# Reworking a nanobody against a DUF222 domain-containing protein

The target is a DUF222 domain-containing protein from Micromonosporaceae, and the sequence shown may be just one domain of it. The binder is a nanobody, and both chains are numbered sequentially from their first residue.

Target sequence: MTYLRGEALMPANVLHQPRVAFDAARTLVDVCAADDIFAWYGDQLAAVLGPSYQRDLLATRTELTRSQRVDIRNIETGKWRVKLEDVLRTRADIAERLHHLTQSATTRLARE

Starting nanobody: EVQLVESGGGLVQAGGSLRLSCVASGIISSNRLLAWYRQPPGNERDWVATIWRSITEYADSVKGRFTVSRDNAKNTLYLQMNSLEPEDTATYYCWDLNRKIWGQGTLVTVSS

The predicted pose of the binder on its target:
């Protein structure tokens, strides 16, 4: 998929669940290093996916802070990618909400 | 300026219990990510527990035995340690993940 114009968004009918899950996973891991937006993102994630996801988010931030593995970001991204793909298979109705959260978080990360 | 002061360490028999406190000179709101770490003699600091709002995470080695909590009115973080084992011997530090500051540490020695 290529952008033919400078638009920031893909057409609405291009929302692809594995891509939504992957983009969300990458952005989530970036948010864990962004103190200013972590609490906001956690609240939004809980609103979209449920409150247990705040616990999972905290666990990821803890791992990213304490781990000395050079590939810890890739490991955490992979874990979230699988988790989100599984959720979207059973709750396809939240794909657009998760996509919009990802866009919002990306915008906030860029303002840092 | 914020300072963290740990207290409550000491000598305790294996199987015993101990409660550590960490008093902050500034406000520790529920949005602060606070943690306990420990440094066994001659080793690196190891993560023990993290608290954010009402959400807690624990290292596998302490799950079910240690409980982290906080009293925001007293600007105090607690670590309740039960069923202590000799391998729990360490200097325990409290850590403010947001401000990236450590306390001075409090020594816990667990004798067999």
């Amino acid at each position: 998929m290529t952008y033919l114009r400078g638009e920031a968004l893909m057409p609405a009918n291009v929302l692809h669940q594995p891509r939504v899950a992957f983009d969300a996973a990458r952005t989530l891991v970036d948010v864990c290093a962004a103190d200013d937006i972590f609490a906001w993102y956690g609240d939004q994630l809980a609103a979209v996916l449920g409150p247990s996801y705040q616990r999972d988010l905290l666990a990821t931030r803890t791992e990213l802070t304490r781990s000395q593995r050079v590939d810890i970001r890739n490991i955490e991204t992979g874990k979230w990618r699988v988790k989100l793909e599984d959720v979207l298979r059973t709750r396809a109705d939240i794909a657009e909400r998760l996509h919009h959260l990802t866009q919002s978080a990306t915008t906030r990360l860029a303002r840092e | 300026e914020v300072q963290l002061v740990e207290s409550g360490g000491g000598l305790v028999q294996a199987g015993g219990s101990l409660r550590l406190s960490c008093v902050a000179s500034g406000i520790i709101s529920s949005n602060r990510l606070l943690a306990w770490y420990r440094q066994p003699p001659g080793n690196e600091r190891d993560w023990v527990a993290t608290i954010w709002r009402s959400i807690t995470e624990y290292a596998d080695s302490v799950k079910g035995r240690f409980t982290v909590s906080r009293d925001n009115a007293k600007n105090t973080l607690y670590l309740q340690m039960n069923s202590l084992e000799p391998e729990d011997t360490a200097t325990y530090y409290c850590w403010d993940l947001n401000r990236k500051i450590w306390g001075q540490g409090t020594l816990v020695t667990v004798s067999s």

All structures and binding outcomes described here are computed predictions; none has been measured in a laboratory.

## 1. Thr50 to Leu

The first mutation changes Thr50, in the nanobody's CDR2, to Leu. In the starting design, the parent here, Thr50 makes only light contact with the target's Leu58 and Thr62. The mutation trades a small polar side chain for a larger, greasy one.

For the Thr50 to Leu variant, binding to the target probably deteriorates, and by a large margin. The model finds no reliable placement for this design, so there are no new contacts to interpret. The parent stays as it was.

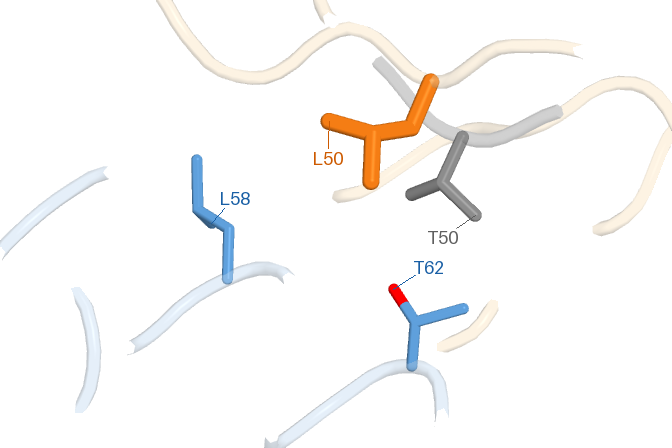
Thr50 to Leu beside the target's Leu58 and Thr62, with the old side chain in gray, the new one in orange and the target's residues in blue. Each close-up shows one of several predicted models, with close polar atoms joined by dashes; only those that persist from model to model count as bonds in the text.

## 2. Thr50 to Phe

The same Thr50, still lightly touching the target's Leu58 and Thr62, now becomes Phe, which is larger again and aromatic.

Versus the parent, Thr50 to Phe is predicted to bind far worse. Once more the model can't settle on a dependable pose. Added bulk may be a problem here, though without a trusted structure that is only a guess. The starting design remains the parent.

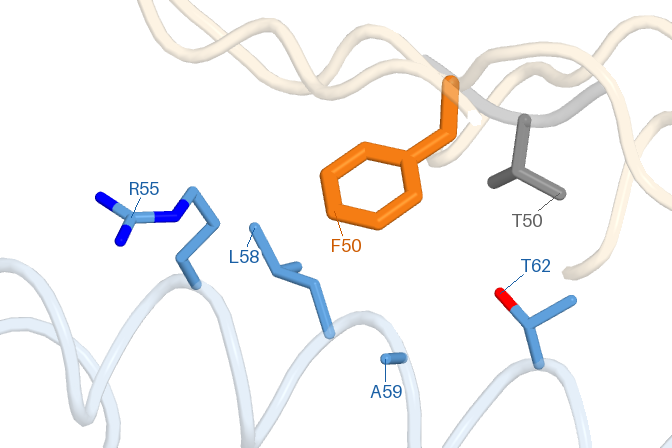
Thr50 to Phe, drawn with the target's Arg55, Leu58, Ala59 and Thr62.

## 3. Ile55 to Gly

Ile55, also in CDR2, packs against the target's Gln54, Arg55 and Leu58. Changing it to Gly removes the side chain almost entirely.

After Ile55 to Gly, the binder is predicted to bind much more loosely. The modelled complex is too uncertain to read contacts from. A plausible reason is the loss of the greasy surface that Ile55 offers to Leu58. The mutation is dropped.

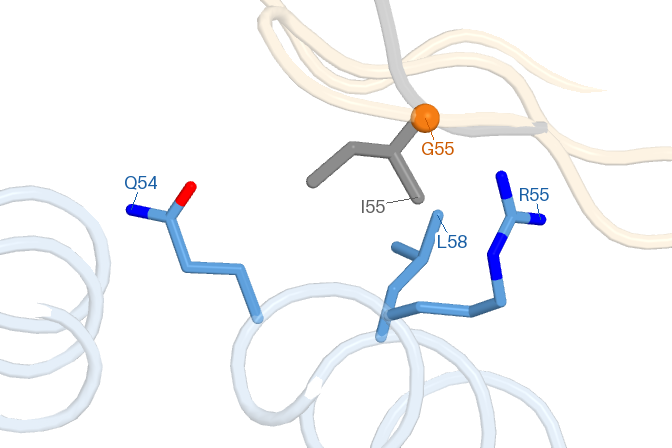
Ile55 to Gly, with the variant laid onto the earlier design's pose near the target's Gln54, Arg55 and Leu58.

## 4. Thr50 to Val

Val is close to Thr in size and shape, but has a methyl group where Thr has a hydroxyl. The parent's Thr50 still has only its slight contacts with the target's Leu58 and Thr62.

Engagement of the target by the Thr50 to Val variant is predicted to wane sharply. No credible pose emerges. Since Val is hardly bigger than Thr, bulk can't be the whole story at this position, and the parent's contacts don't explain the size of the drop. Thr50 stays.

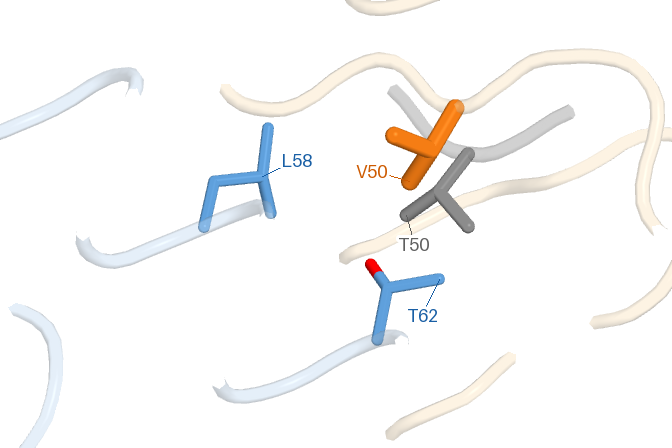
Thr50 to Val beside the target's Leu58 and Thr62.

## 5. Ile55 to Val

This is a gentler change to Ile55 than Gly: Val is still greasy and branched, only one carbon shorter. The residue it replaces packs on the target's Gln54, Arg55 and Leu58.

After Ile55 to Val, the binder is predicted to show a large loss in affinity relative to the parent. The model again gives no pose worth trusting. Val may fill the space beside Leu58 less completely, but so small a trim doesn't obviously account for so large a fall. Ile55 is kept.

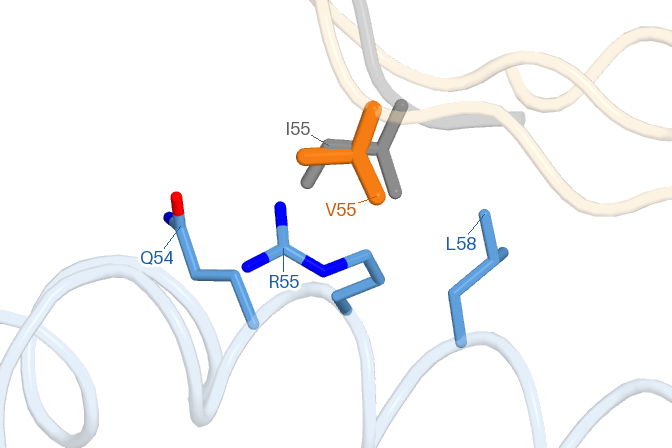
Ile55 to Val, drawn with the target's Gln54, Arg55 and Leu58.

## 6. Arg53 to Thr

Arg53 in CDR2 forms a salt bridge with the target's Asp43. Thr is shorter and uncharged, so it can't form that pair.

For the Arg53 to Thr variant, binding to the target probably deteriorates severely. The predicted arrangement of the two chains is no longer dependable. Losing the positive charge opposite Asp43 is the likeliest reason. The parent is still the starting design.

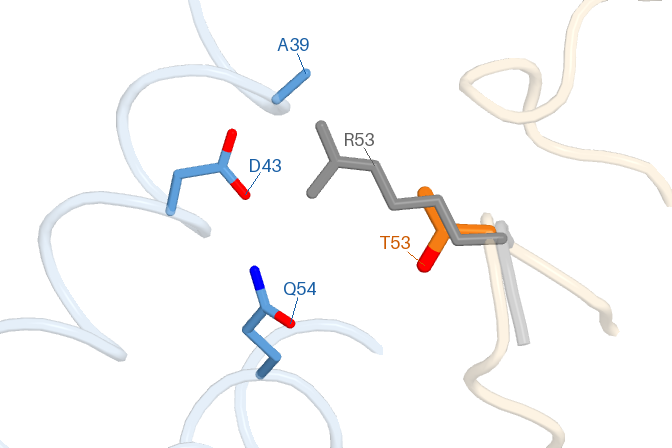
Arg53 to Thr, with the variant laid onto the earlier design's pose near the target's Ala39, Asp43 and Gln54.

## 7. Leu97 to Ile

Attention moves to CDR3, where Leu97 lightly touches the target's Asp35 and Thr65. Ile has the same number of carbons, branched differently.

Versus the parent, Leu97 to Ile is predicted to bind about equally well. Ile97 brushes against Arg61 and Thr65 instead, and the nanobody's Asn31 now packs on the target's Ala39. One greasy side chain has replaced another of the same size, which may be why little changes. The mutation isn't carried forward.

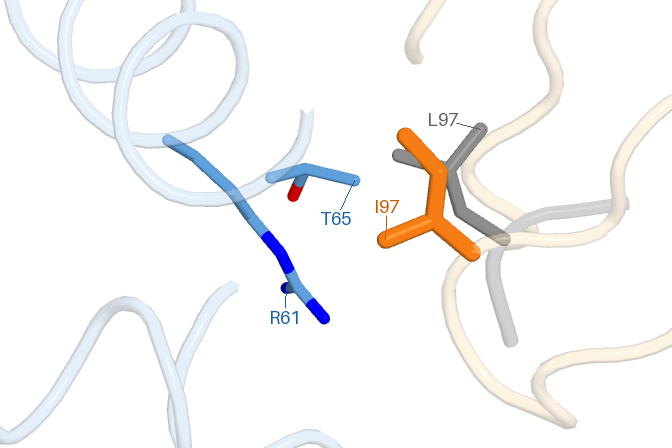
Leu97 to Ile beside the target's Arg61 and Thr65.

## 8. Leu33 to Ile

Leu33, in CDR1, packs on the target's Phe38 and Arg61. The mutation is another swap between greasy side chains of equal size.

After Leu33 to Ile, the binder is predicted to bind more tightly than the parent. Ile33 keeps the contacts with Phe38 and Arg61 and adds packing on Leu58. The different branching probably lets it cover more of this greasy patch. Ile33 is carried forward, and the design containing it becomes the parent.

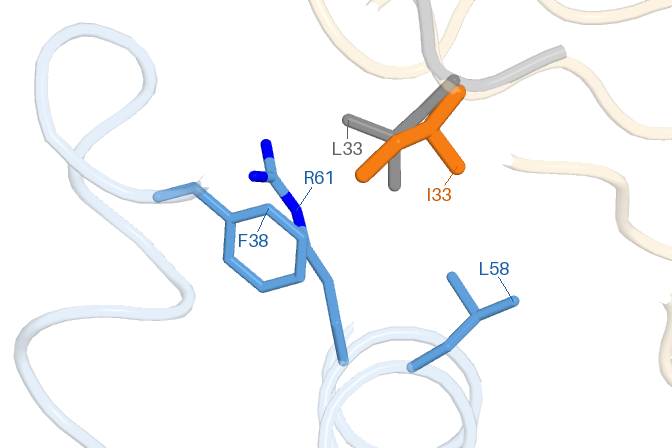
Leu33 to Ile, drawn with the target's Phe38, Leu58 and Arg61.

## 9. Leu97 to Glu

In the new parent, Leu97 packs on the target's Arg61 and Thr65. Changing it to Glu gives up a greasy side chain for a negatively charged one.

Engagement of the target by the Leu97 to Glu variant is predicted to intensify. Glu97 still packs on both residues, and it adds a salt bridge with Arg61 and a hydrogen bond to Thr65. Opposite charges offer a natural explanation. The parent now carries Ile33 and Glu97.

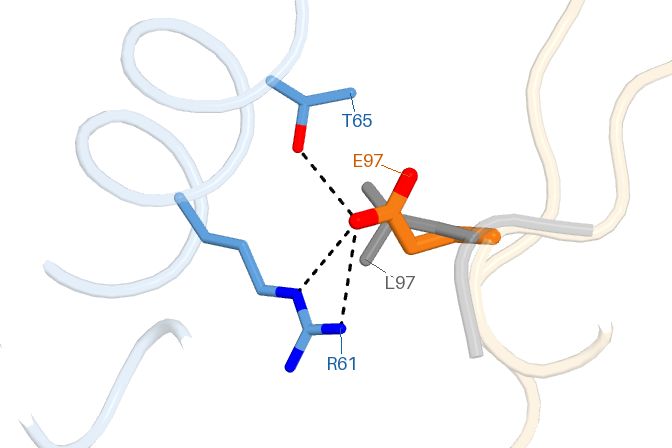
Leu97 to Glu beside the target's Arg61 and Thr65.

## 10. Arg53 to Ser

Arg53 comes up again, this time in the updated parent, where it still forms its salt bridge with the target's Asp43. Ser is small, polar and uncharged.

After Arg53 to Ser, the binder is predicted to show a large loss in affinity relative to the parent. As with Thr, the model offers no convincing pose. The missing charge is again the likely cause, so Arg53 stays.

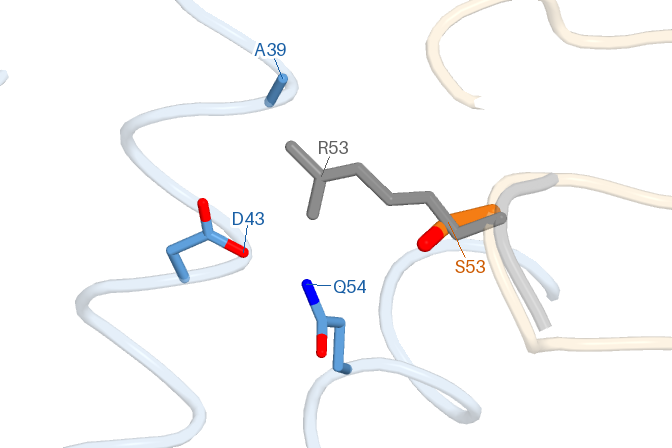
Arg53 to Ser, with the variant laid onto the earlier design's pose near the target's Ala39, Asp43 and Gln54.

## 11. Ile55 to Gln

Ile55 packs on the target's Gln54, Arg55 and Leu58. Gln is longer and polar, able to form hydrogen bonds but less suited to a greasy neighbor.

For the Ile55 to Gln variant, binding to the target probably deteriorates by a wide margin. Gln55 gains a hydrogen bond to Gln54 and still packs on Gln54 and Arg55, but its packing on Leu58 is gone. Elsewhere, the backbone hydrogen bond from the nanobody's Thr56 to Arg55 disappears, as does Glu97's packing on Thr65. The new polar contact apparently doesn't repay these losses. The parent is unchanged.

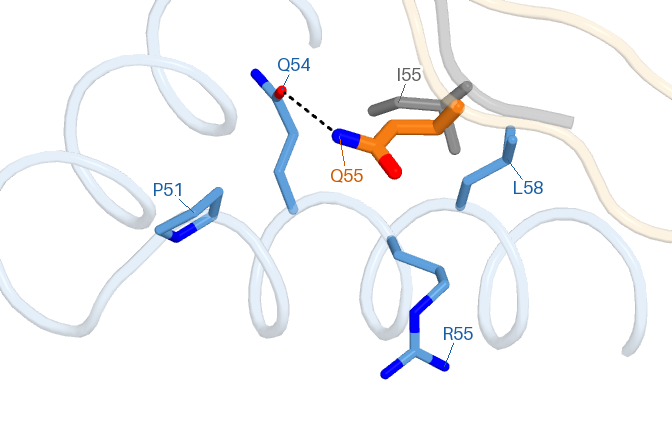
Ile55 to Gln, drawn with the target's Pro51, Gln54, Arg55 and Leu58.

## 12. Trp52 to Tyr

Trp52 in CDR2 packs on four target residues: Phe38, Ala39, Gln54 and Leu58. Tyr is also aromatic, but smaller, and it carries a hydroxyl.

Versus the parent, Trp52 to Tyr is predicted to bind worse. Tyr52 retains its packing on Phe38 and Leu58 but loses Ala39 and Gln54. The smaller ring probably covers less of the surface. Trp52 is retained.

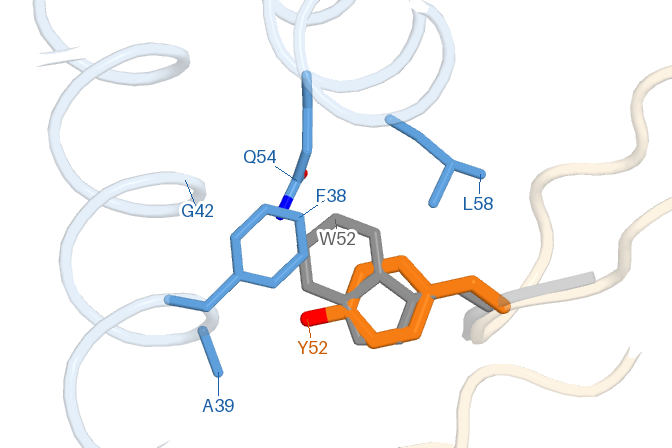
Trp52 to Tyr, drawn with the target's Phe38, Ala39, Gly42, Gln54 and Leu58.

## 13. Thr50 to Arg

In the current parent, Thr50 packs on the target's Leu58. Arg would put a long, positively charged side chain there.

After Thr50 to Arg, the binder is predicted to bind far more loosely. No reliable pose is available to show where Arg50 goes. A charge beside greasy Leu58 is an awkward match, which may contribute. Thr50 remains.

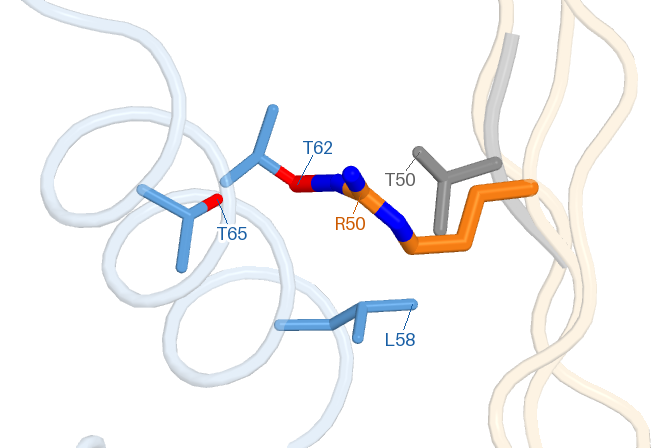
Thr50 to Arg, drawn with the target's Leu58, Thr62 and Thr65.

## 14. Thr50 to Asp

Asp is much closer to Thr in size than Arg is, but negatively charged. It replaces the same Thr50 that packs on the target's Leu58.

Engagement of the target by the Thr50 to Asp variant is predicted to wane greatly. The modelled complex is again too uncertain to interpret. Charge next to Leu58 is a possible reason here too, whatever its sign. The parent still carries Ile33 and Glu97.

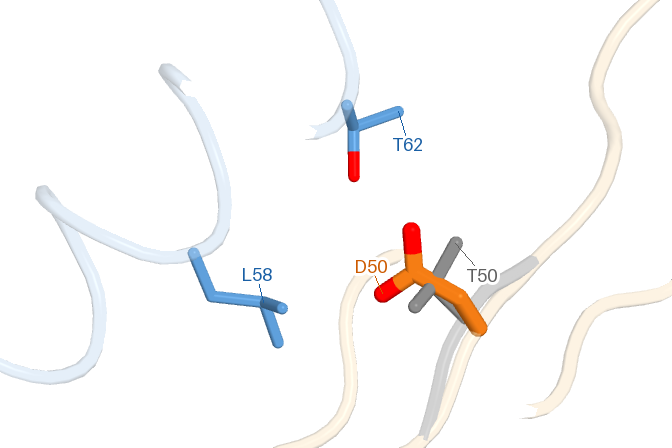
Thr50 to Asp, with the variant laid onto the earlier design's pose near the target's Leu58 and Thr62.

## 15. Glu57 to Leu

Glu57, near the end of CDR2, packs on the target's Arg55 and Leu58 and forms a salt bridge with Arg55. Leu gives up that charge pair for a purely greasy side chain.

After Glu57 to Leu, the binder is predicted to show a gain in affinity over the parent. Leu57 packs on Arg55, Leu58 and Ala59. The wider greasy contact seems to outweigh the lost salt bridge. The parent now carries Ile33, Glu97 and Leu57.

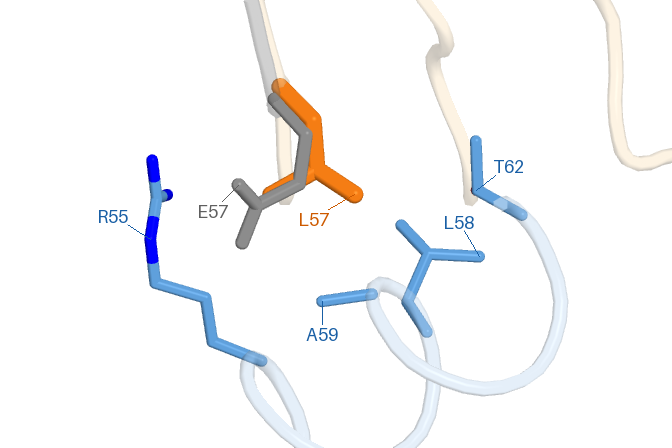
Glu57 to Leu, drawn with the target's Arg55, Leu58, Ala59 and Thr62.

## 16. Thr50 to Tyr

Thr50 still packs on the target's Leu58. Tyr is large and aromatic, with a hydroxyl at its tip.

For the Thr50 to Tyr variant, binding to the target probably deteriorates. Tyr50 packs on Thr62 and Arg66 rather than Leu58. Meanwhile Trp47 loses its packing on Thr62, Glu97 its packing on Arg61, and Asn98 its packing on Asp35. The large ring may be displacing neighbors that already work well. The mutation is not kept.

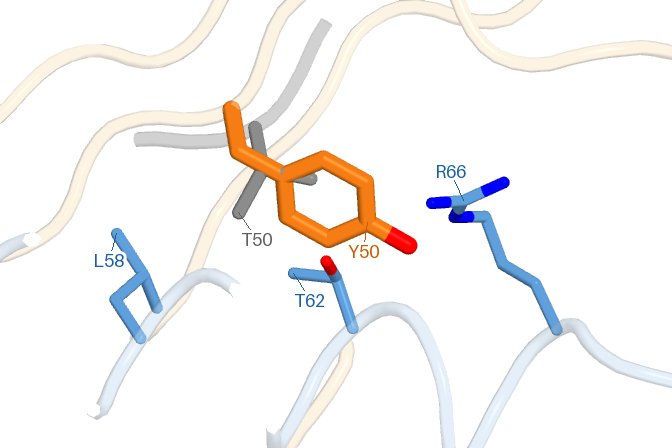
Thr50 to Tyr, drawn with the target's Leu58, Thr62 and Arg66.

## 17. Arg53 to Asn

Arg53 continues to form its salt bridge with the target's Asp43. Asn is polar, but shorter and neutral.

Versus the parent, Arg53 to Asn is predicted to bind worse. Asn53 only grazes Gln54, and the nanobody's Asn98 no longer packs on Asp35. Polarity alone does not seem to replace the positive charge facing Asp43. Arg53 stays.

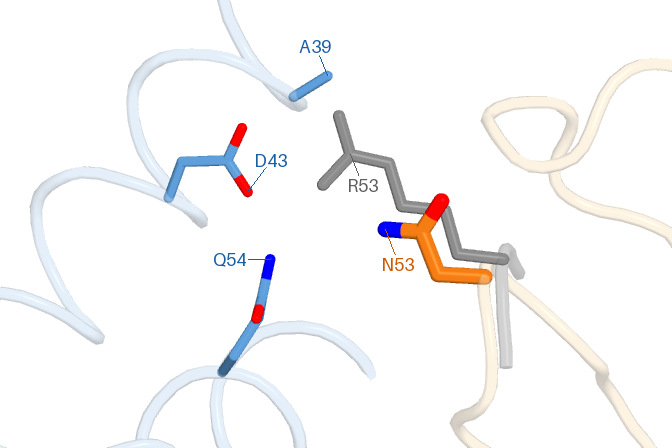
Arg53 to Asn, drawn with the target's Ala39, Asp43 and Gln54.

## The final design

The best design overall is the parent from the Glu57 to Leu trial, with Leu33 to Ile, Leu97 to Glu and Glu57 to Leu together. It is predicted to bind far better than the starting nanobody, and its modelled interface is confident.

Final nanobody: EVQLVESGGGLVQAGGSLRLSCVASGIISSNRILAWYRQPPGNERDWVATIWRSITLYADSVKGRFTVSRDNAKNTLYLQMNSLEPEDTATYYCWDENRKIWGQGTLVTVSS

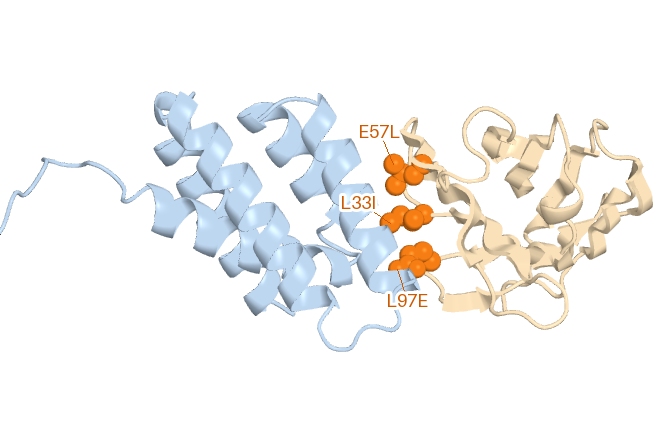
The whole final complex, with the target in pale blue, the binder in pale orange and the side chains that differ from the start shown as orange spheres.

## What this target wants from a binder

The predictions favor a greasy center with well-placed charges around it. The target's Leu58 is the hub, touched by Ile33, Thr50, Trp52, Ile55 and Leu57.

Position 33 favors a branched greasy side chain, with Ile ahead of Leu. Position 52 favors the full width of Trp over Tyr. Position 55 is strict: Gly, Val and Gln are all predicted to be far worse than Ile. At position 57, Leu is favored over Glu, even at the cost of a salt bridge with Arg55.

Charge matters at two places. Position 53 favors Arg, facing Asp43; neutral Thr, Ser and Asn are all predicted to fall short. Position 97 favors Glu, which pairs with Arg61, while Leu and Ile look interchangeable there.

Position 50 is best left as Thr. Greasy, aromatic and charged replacements are all predicted to lose ground, and no single property explains every case.

Lys100 deserves some caution. It pairs with Asp35 in the starting design, but in the final model it sits near the like-charged Arg61. No mutation tested that position, so its contribution remains open.